# A minibinder for a DUF4404 family protein

The target is a DUF4404 family protein from Methylococcales.

Target sequence: MIQDTIVKINALIERADRLTSEQRRQLLDLIAQLQRDIQLIETVDHEQAQSVAVLAKLASHEYLRAEQNPELIAMAEKGLALAIEDYEESHPKLYQTLQSLCIALRGLGV

Starting binder: SRRRRRRRRYLRRVLRKAQKRYKVLLDMEKYLLKLRAKLRAQKKSKKQSRKLRKTLTSLAIVREAIADFEDIMASIRAKI

A model of the two together, with the target as the first chain:
């Protein structure tokens, strides 16, 4: 279920020790925006919305852990990139939110 | 009708895309199973035990995503 997945992503962000207060707020705001974007498309593209939420959770988990595994990150990014690629034209707001999430997650080490 | 045929073609496209993403999850599971086997074959240490626990945690999360995608694909198939 999409709602349960969003709750789990928020929990990952809240528990991640490597985040500054500013990084945590930024990520929580992006997940709130992601939830709103998904709700707008859920009645038309329910399974795609579920797919995006699952892949966002997986990527968030691998990025937010204290000891990252570069191979798992690369694979999780491949999955999310495939989902994002489909939305550039059809759902530009969702596409933008997902790109912002990826940028924010990548910036954790920078 | 034309509307129903267009919707079925769309749903089949969505299914194919979900299958591509599902394949990535299966590849992640294969990688983690190989890593688990490698870690289990090494001498036990505190460091190796931590790596194994983290690998098992990732494996559980990937398997949850696999199950979620199996439900997603079944839902798409039911609509076609």
């Amino acid at each position: 279920m999409i709602q349960d997945t969003i709750v789990k992503i928020n929990a990952l962000i809240e528990r991640a020790d490597r985040l500054t207060s500013e990084q945590r707020r930024q990520l929580l705001d992006l997940i709130a925006q992601l939830q709103r974007d998904i709700q707008l498309i859920e009645t038309v593209d329910h399974e795609q919305a579920q797919s995006v939420a699952v892949l966002a959770k997986l990527a968030s988990h691998e990025y937010l852990r204290a000891e990252q595994n570069p191979e798992l990150i690369a694979m999780a990014e491949k999955g999310l990139a495939l989902a994002i690629e489909d939305y550039e034209e059809s759902h530009p707001k969702l596409y933008q939110t997902l790109q912002s999430l990826c940028i924010a997650l990548r910036g954790l080490g920078v | 009708s034309r509307r129903r045929r267009r919707r079925r073609r769309y749903l089949r496209r969505v299914l194919r895309k979900a299958q591509k993403r599902y394949k990535v999850l299966l590849d992640m599971e294969k990688y983690l199973l190989k890593l688990r086997a490698k870690l289990r074959a090494q001498k036990k240490s505190k460091k190796q035990s931590r790596k194994l626990r983290k690998t098992l945690t990732s494996l559980a999360i990937v398997r949850e995503a696999i199950a979620d995608f199996e439900d997603i694909m079944a839902s798409i198939r039911a609509k076609i």

All structures and binding effects here are model predictions, and experiments might show otherwise.

## 1. Positions 27 and 54

The first mutant changes binder aspartate 27 to tyrosine and lysine 54 to arginine. Asp27, in the first helix, grazes target Met75. Lys54, in the second, reaches a target loop, hydrogen bonding to Arg65 through the backbone and forming a salt bridge with Glu67.

Introducing these mutations is predicted to leave binding intact, and the starting sequence remains the working design. Tyr27 finds no lasting partner. Arg54 keeps the lysine's interactions and adds packing, but its positive charge lies near target Arg65, perhaps cancelling any gain.

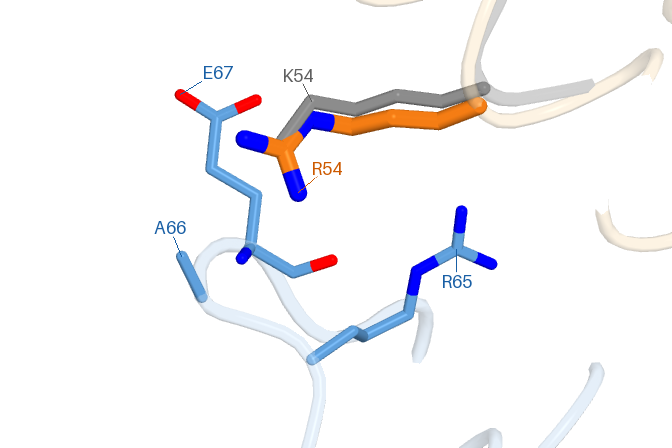
Lysine 54 to arginine beside target Arg65, Ala66 and Glu67, with the old side chain gray, the new one orange and target residues blue. Dashes in these pictures mark polar contacts in a single prediction; the text goes by what most predictions agree on, which may be fewer bonds.

## 2. Positions 61 and 69

In the binder's second helix, isoleucine 61 goes to threonine and phenylalanine 69 to leucine. Ile61 rests on target His61, while Phe69 covers target Ser51, Val54 and Leu55.

This mutant shows a predicted loss of affinity and is dropped. Thr61 still meets the histidine, but Leu69 reaches only Val54. Reduced coverage of this largely nonpolar patch is a plausible cause, although the threonine may contribute.

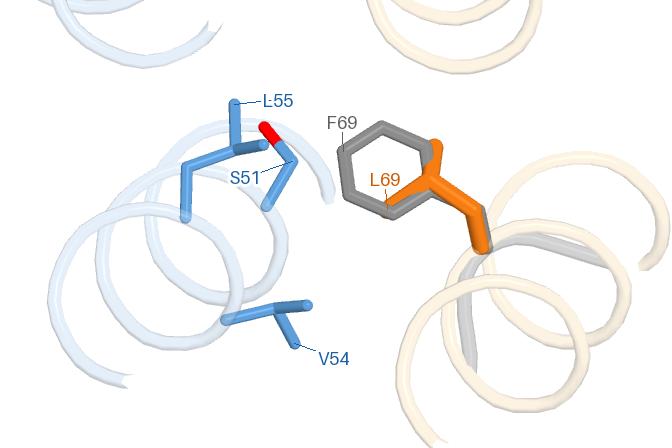
Phenylalanine 69 to leucine, with target Ser51, Val54 and Leu55.

## 3. Positions 32 and 79

Binder leucine 32, which lies against target Leu72, becomes tyrosine. Lysine 79, which packs and forms a salt bridge with target Glu47, becomes phenylalanine.

With both in place, the target is engaged far worse than by the working design, according to the model. Tyr32 gains hydrogen bonds to target Glu62 and Arg65, but binder Ser58 loses its bond to Glu62 and Lys54 its bonds to the loop. Phe79 cannot pair with a charge and hardly meets Glu47. The new bonds apparently fail to repay these losses.

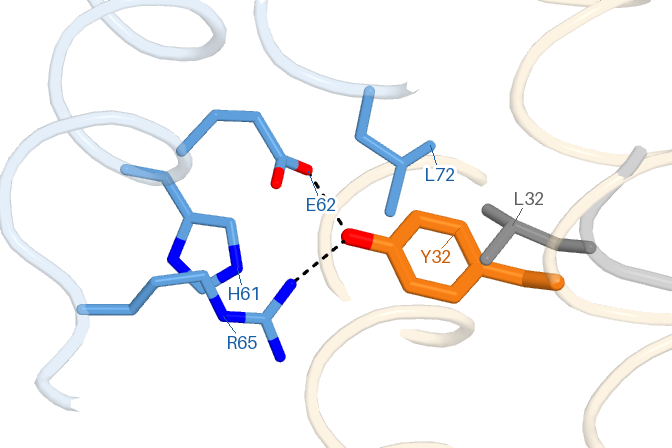
Leucine 32 to tyrosine, with target His61, Glu62, Arg65 and Leu72.

## 4. Positions 28 and 65

The binder's methionine 28 changes to leucine and alanine 65 to tyrosine. Met28 nestles among target Leu58, Met75 and Ala76, and Ala65 just brushes target Val54.

The predicted effect is strongly unfavorable, and the model cannot place the binder reliably. A branched leucine may fit less well than flexible methionine, or tyrosine may crowd the space around position 65, but there are no dependable contacts to tell.

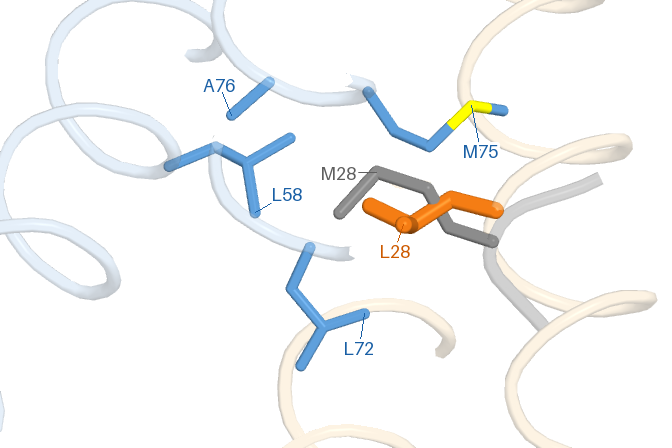
Methionine 28 to leucine, with target Leu58, Leu72, Met75 and Ala76.

## 5. Positions 58 and 72

Here binder serine 58 goes to tyrosine and isoleucine 72 to histidine. The serine hydrogen bonds to target Glu62 and Arg65, and the isoleucine sits against target Glu47, Gln50 and Ser51.

The pair appears highly detrimental to predicted binding, and the binder's placement is again uncertain. Either a bulky ring at a compact polar site or a polar ring replacing an aliphatic chain could be responsible.

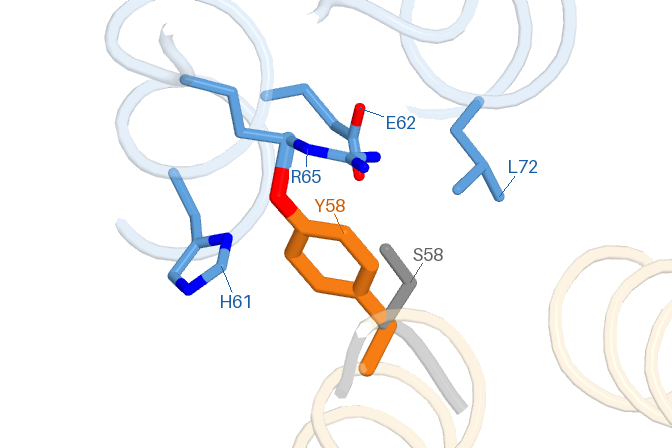
Serine 58 to tyrosine, with target His61, Glu62, Arg65 and Leu72.

## 6. Positions 57 and 61

This mutant takes binder threonine 57 to serine and isoleucine 61 to alanine. Both face target His61, the threonine touching lightly and the isoleucine packing against it.

Given these mutations, the model expects improved binding, and the mutant becomes the working design. Ser57 hydrogen bonds to the histidine, and Ala61 still packs there. Binder Lys20, Val62 and Ile72 now reach target Leu82, Leu58 and Met1, respectively, suggesting that smaller side chains let the helices settle closer.

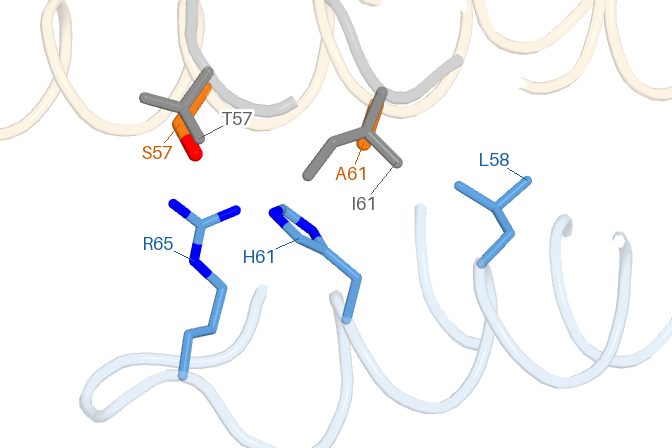
Isoleucine 61 to alanine and threonine 57 to serine, with target Leu58, His61 and Arg65.

## 7. Positions 2 and 54

Binder arginine 2, which has no persistent target contact, changes to proline. Lysine 54, still engaging target Arg65 and Glu67, changes to alanine.

Introducing the pair is predicted to raise binding, so both are carried forward. Pro2 makes no lasting contact, and Ala54 keeps only the backbone hydrogen bond to Arg65. The salt bridge seems dispensable, but the contacts do not explain the gain.

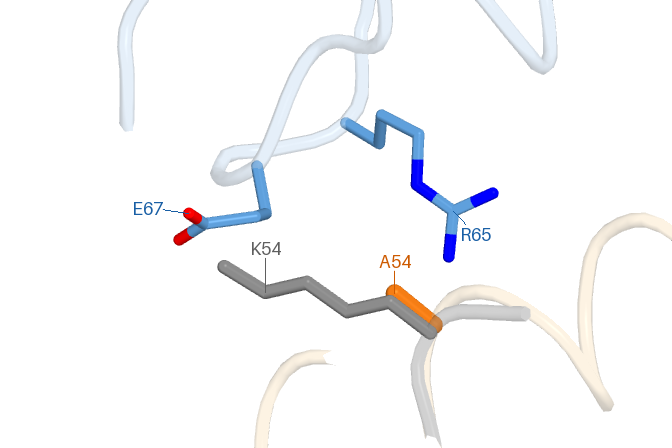
Lysine 54 to alanine, with target Arg65 and Glu67.

## 8. Positions 57 and 68

The binder's serine 57, hydrogen bonded to target His61, becomes tyrosine. Aspartate 68, lying against target Met1 and Val54, becomes phenylalanine.

The mutant suffers a large predicted loss of affinity. Tyr57 only skims the histidine, Phe68 finds no new partners, and binder Val62 leaves target Leu58. One or both rings may hold the second helix away from the target.

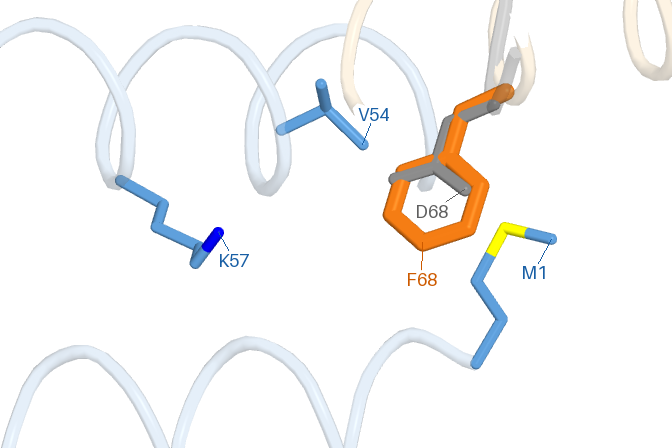
Aspartate 68 to phenylalanine, with target Met1, Val54 and Lys57.

## 9. Positions 54 and 61

Two binder positions revert: alanine 54 to lysine and alanine 61 to isoleucine. Ala54 has a backbone hydrogen bond with target Arg65, and Ala61 contacts target His61.

With these in place, modelled engagement is worse than for the working design, so both alanines stay. The salt bridge to target Glu67 returns, but binder Lys20 and Val62 lose target Leu82 and Leu58. Those contacts arrived in the mutant that introduced Ala61, which hints that isoleucine acts as a spacer.

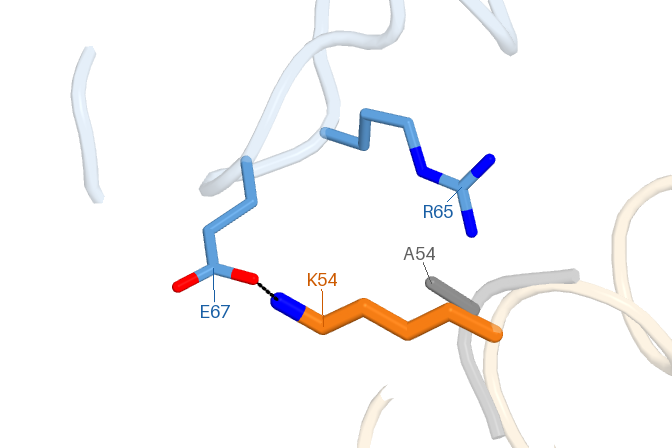
Alanine 54 to lysine, with target Arg65 and Glu67.

## 10. Positions 32 and 72

Binder leucine 32 goes to alanine and isoleucine 72 to leucine. The former touches target Leu72, and the latter target Glu47, Gln50 and Ser51.

The pair has essentially no predicted effect and is not adopted. The new leucine keeps the isoleucine's partners, as suits a chain of equal size. Ala32 nearly loses contact and binder Tyr31 gives up its hydrogen bond to target Asn69, suggesting that this edge is forgiving.

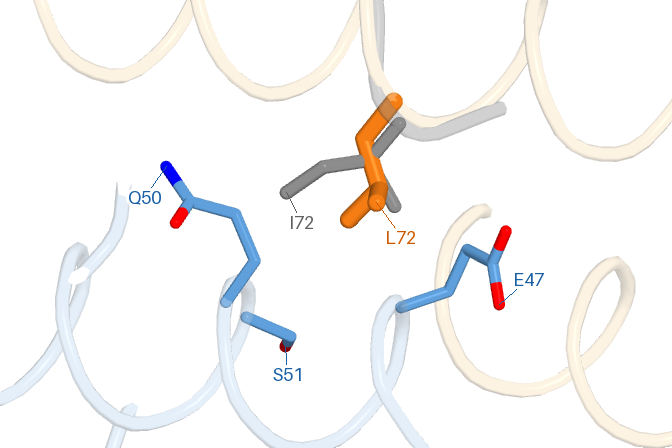
Isoleucine 72 to leucine, with target Glu47, Gln50 and Ser51.

## 11. Positions 65 and 79

The mutations are binder alanine 65 to leucine and lysine 79 to proline. Ala65 lightly touches target Val54 and Leu58, while Lys79 pairs with target Glu47.

Together they appear very detrimental to computed binding. Leu65 packs on both nonpolar neighbors, but binder Asp68 loses Val54, and Lys20 and Arg21 lose interactions with target Leu82. Pro79 abandons Glu47 and may disturb the helix end. Crowding, the missing salt bridge or both could be at fault.

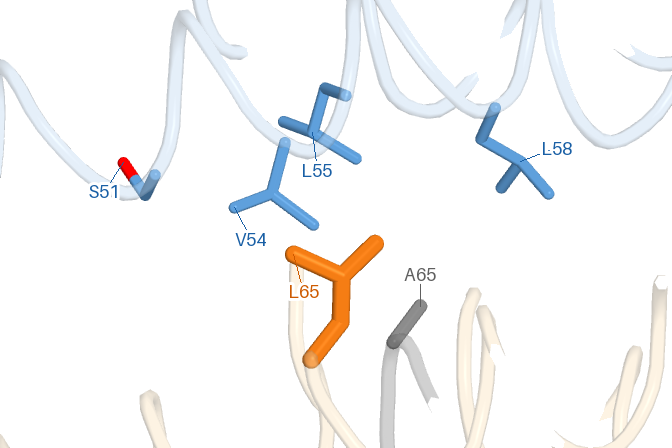
Alanine 65 to leucine, with target Ser51, Val54, Leu55 and Leu58.

## 12. Positions 10 and 14

Early in the binder's first helix, tyrosine 10 changes to lysine and valine 14 to leucine. Tyr10 hydrogen bonds to target Asp45 and Gln48, and Val14 leans on Gln48.

Given this pair, the model expects binding to be about unaltered, and the working design stands. Leu14 preserves the packing, while Lys10 finds no stable partner. The tyrosine's bonds probably add little, as is common where water competes for polar groups.

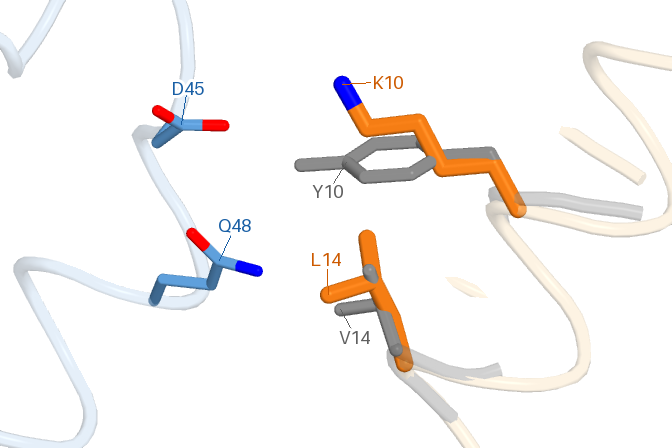
Tyrosine 10 to lysine and valine 14 to leucine, with target Asp45 and Gln48.

## 13. Positions 61 and 72

This mutant takes binder alanine 61 to valine and isoleucine 72 to valine. Ala61 meets target His61, and Ile72 spans target Glu47, Gln50 and Ser51.

Introducing the valines is predicted to lower binding. Val61 adds contact with target Leu58, but binder Val62 loses it, and the shorter Val72 misses Ser51. Threonine, isoleucine and valine at 61 all accompany losses, suggesting that branching fits poorly there, though none is tested alone.

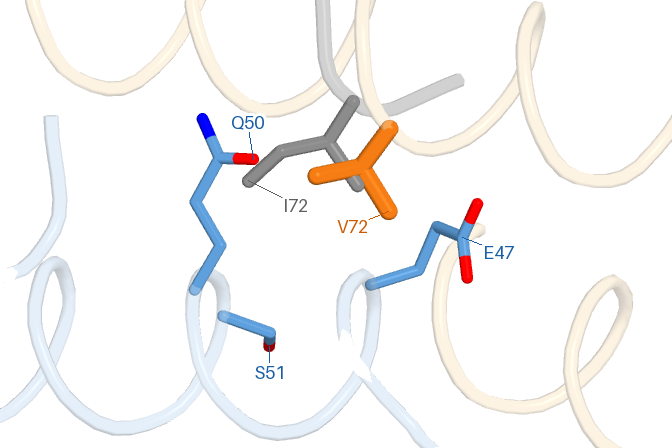
Isoleucine 72 to valine, with target Glu47, Gln50 and Ser51.

## 14. Positions 25 and 64

Binder leucine 25, at the fringe of target Leu55 and Leu58, becomes tyrosine. Glutamate 64, which forms salt bridges with target Lys8 and Lys57, becomes aspartate.

Predicted affinity falls sharply. Asp64 keeps the charge but loses both bridges, presumably for lack of reach. Tyr25 packs on Leu58, while binder Lys20 and Arg21 lose contacts, so its bulk may also matter.

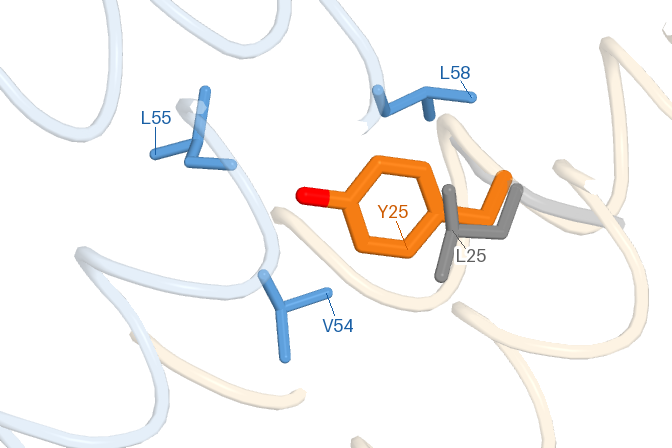
Leucine 25 to tyrosine, with target Val54, Leu55 and Leu58.

## 15. Positions 21 and 71

The binder's arginine 21 goes to glutamine and aspartate 71 to valine. Arg21 lies across target Leu55, Leu82 and Ala83, bonding to the Leu82 backbone and pairing with Asp86. Asp71 grazes target Met1.

With these in place, the target is predicted to be engaged better, and this becomes the working design. Gln21 retains Leu55 and Ala83, and Val71 packs on Met1. Binder Lys17 gains hydrogen bonds to target Gln48 and the Ala83 backbone. The benefit may come from this rearrangement or from giving the methionine a nonpolar partner.

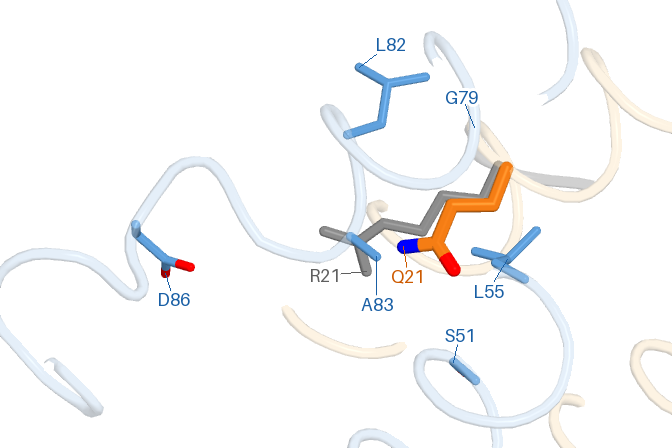
Arginine 21 to glutamine, with target Ser51, Leu55, Gly79, Leu82, Ala83 and Asp86.

## 16. Positions 32 and 54

Binder leucine 32, against target Leu72, changes to valine. Alanine 54, now only brushing target Arg65, changes to glutamine.

The model finds no real effect, and neither is kept. Val32 maintains the packing, and Gln54 lies along target Glu67 and hydrogen bonds to its backbone. Extra contacts with this loop again seem to bring little.

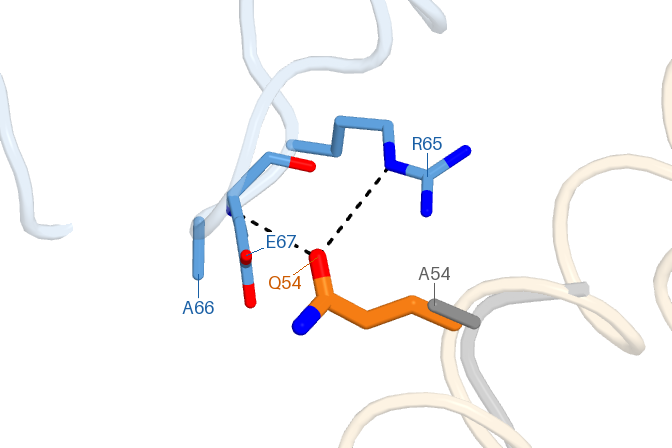
Alanine 54 to glutamine, with target Arg65, Ala66 and Glu67.

## 17. Positions 27 and 65

Here binder aspartate 27 becomes glutamate and alanine 65 becomes glycine. Both make only glancing contact, Asp27 with target Met75 and Ala65 with target Val54 and Leu58.

The mutations appear inconsequential for predicted binding and are set aside. Glu27 approaches target Lys78 without forming a salt bridge, and Gly65 still skims Val54. Position 65 seems to tolerate shrinking, whereas both mutants that enlarge it fare badly.

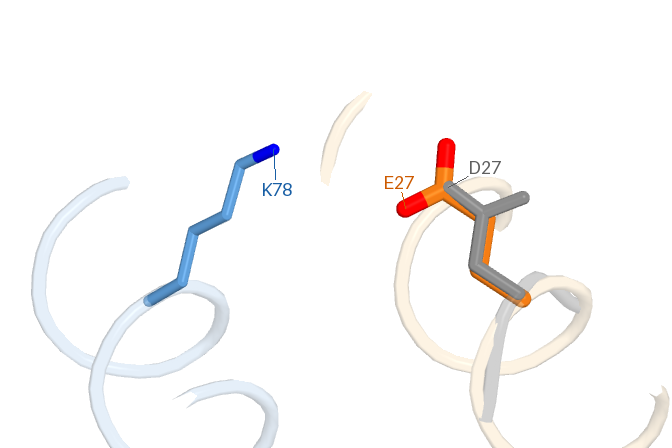
Aspartate 27 to glutamate, with target Lys78.

## 18. Positions 21 and 57

Binder glutamine 21, resting on target Leu55 and Ala83, goes to glutamate. Serine 57, bonded to target His61, goes to lysine.

Given both, the model expects much the same binding, leaving the working design unchanged. Glu21 packs as glutamine does, so shape may matter more than charge here. Lys57 of the binder forfeits the hydrogen bond, which therefore looks optional.

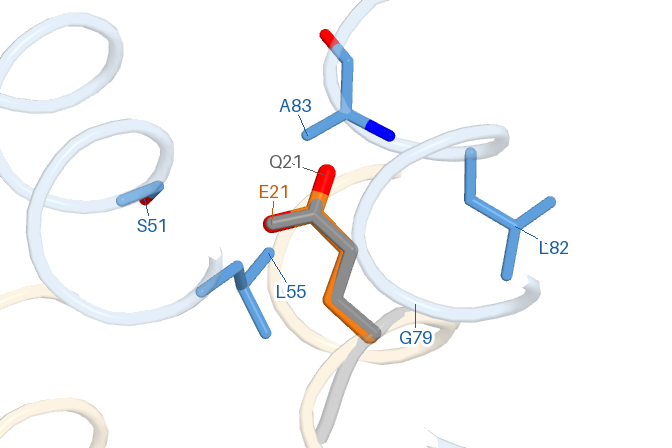
Glutamine 21 to glutamate, with target Ser51, Leu55, Gly79, Leu82 and Ala83.

## 19. Positions 10 and 57

This mutant changes binder tyrosine 10 to arginine and serine 57 to lysine. The tyrosine hydrogen bonds to target Asp45 and Gln48, and the serine to target His61.

Introducing them is predicted to leave binding intact, and they are not retained. All these bonds disappear, along with that between binder Lys17 and target Gln48, reinforcing the inference that they contribute little.

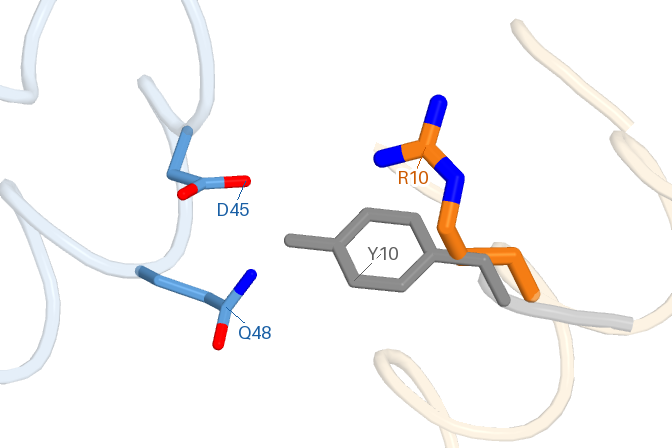
Tyrosine 10 to arginine, with target Asp45 and Gln48.

## The resulting design

The best design is mutant 15, with a confidently modelled interface and far better predicted binding than the start. It carries arginine 2 to proline, arginine 21 to glutamine, lysine 54 to alanine, threonine 57 to serine, isoleucine 61 to alanine and aspartate 71 to valine.

Final binder: SPRRRRRRRYLRRVLRKAQKQYKVLLDMEKYLLKLRAKLRAQKKSKKQSRKLRATLSSLAAVREAIADFEVIMASIRAKI

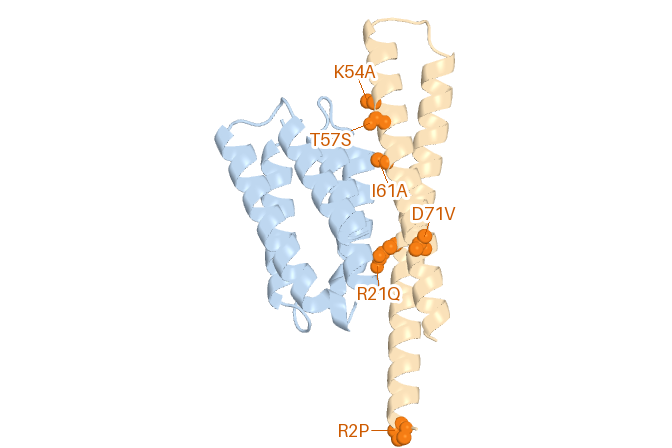
The whole final complex, with the target pale blue, the binder pale orange and side chains that differ from the start as orange spheres.

## What the target wants

Because the mutations come in pairs, preferences at single positions remain inferences. The predictions favor nonpolar coverage of the target's helices: binder Phe69 over Val54 and Leu55, Met28 among Leu58, Met75 and Ala76, isoleucine or leucine at 72 beside Glu47 and Gln50, and Val71 against Met1. Binder Val24 and Tyr31, never varied, extend this surface around target Met75.

They also favor small residues where the second helix runs close to the target, with alanine at 61, alanine or glycine at 65 and serine at 58. Binder Glu64 is worth keeping for target Lys8 and Lys57, as is Lys79 for target Glu47. Glutamine or glutamate serves at binder position 21, while positions 10, 14, 27 and 54 accept some variety.

The changes to avoid are those accompanying predicted losses: aromatic rings at binder positions 25, 32, 57, 58, 65 or 68, branched chains at 61 or 65, shorter chains at 64, 69 or 72, and removal of the charge at 79. An added contact seems to offer little when its neighbors lose theirs.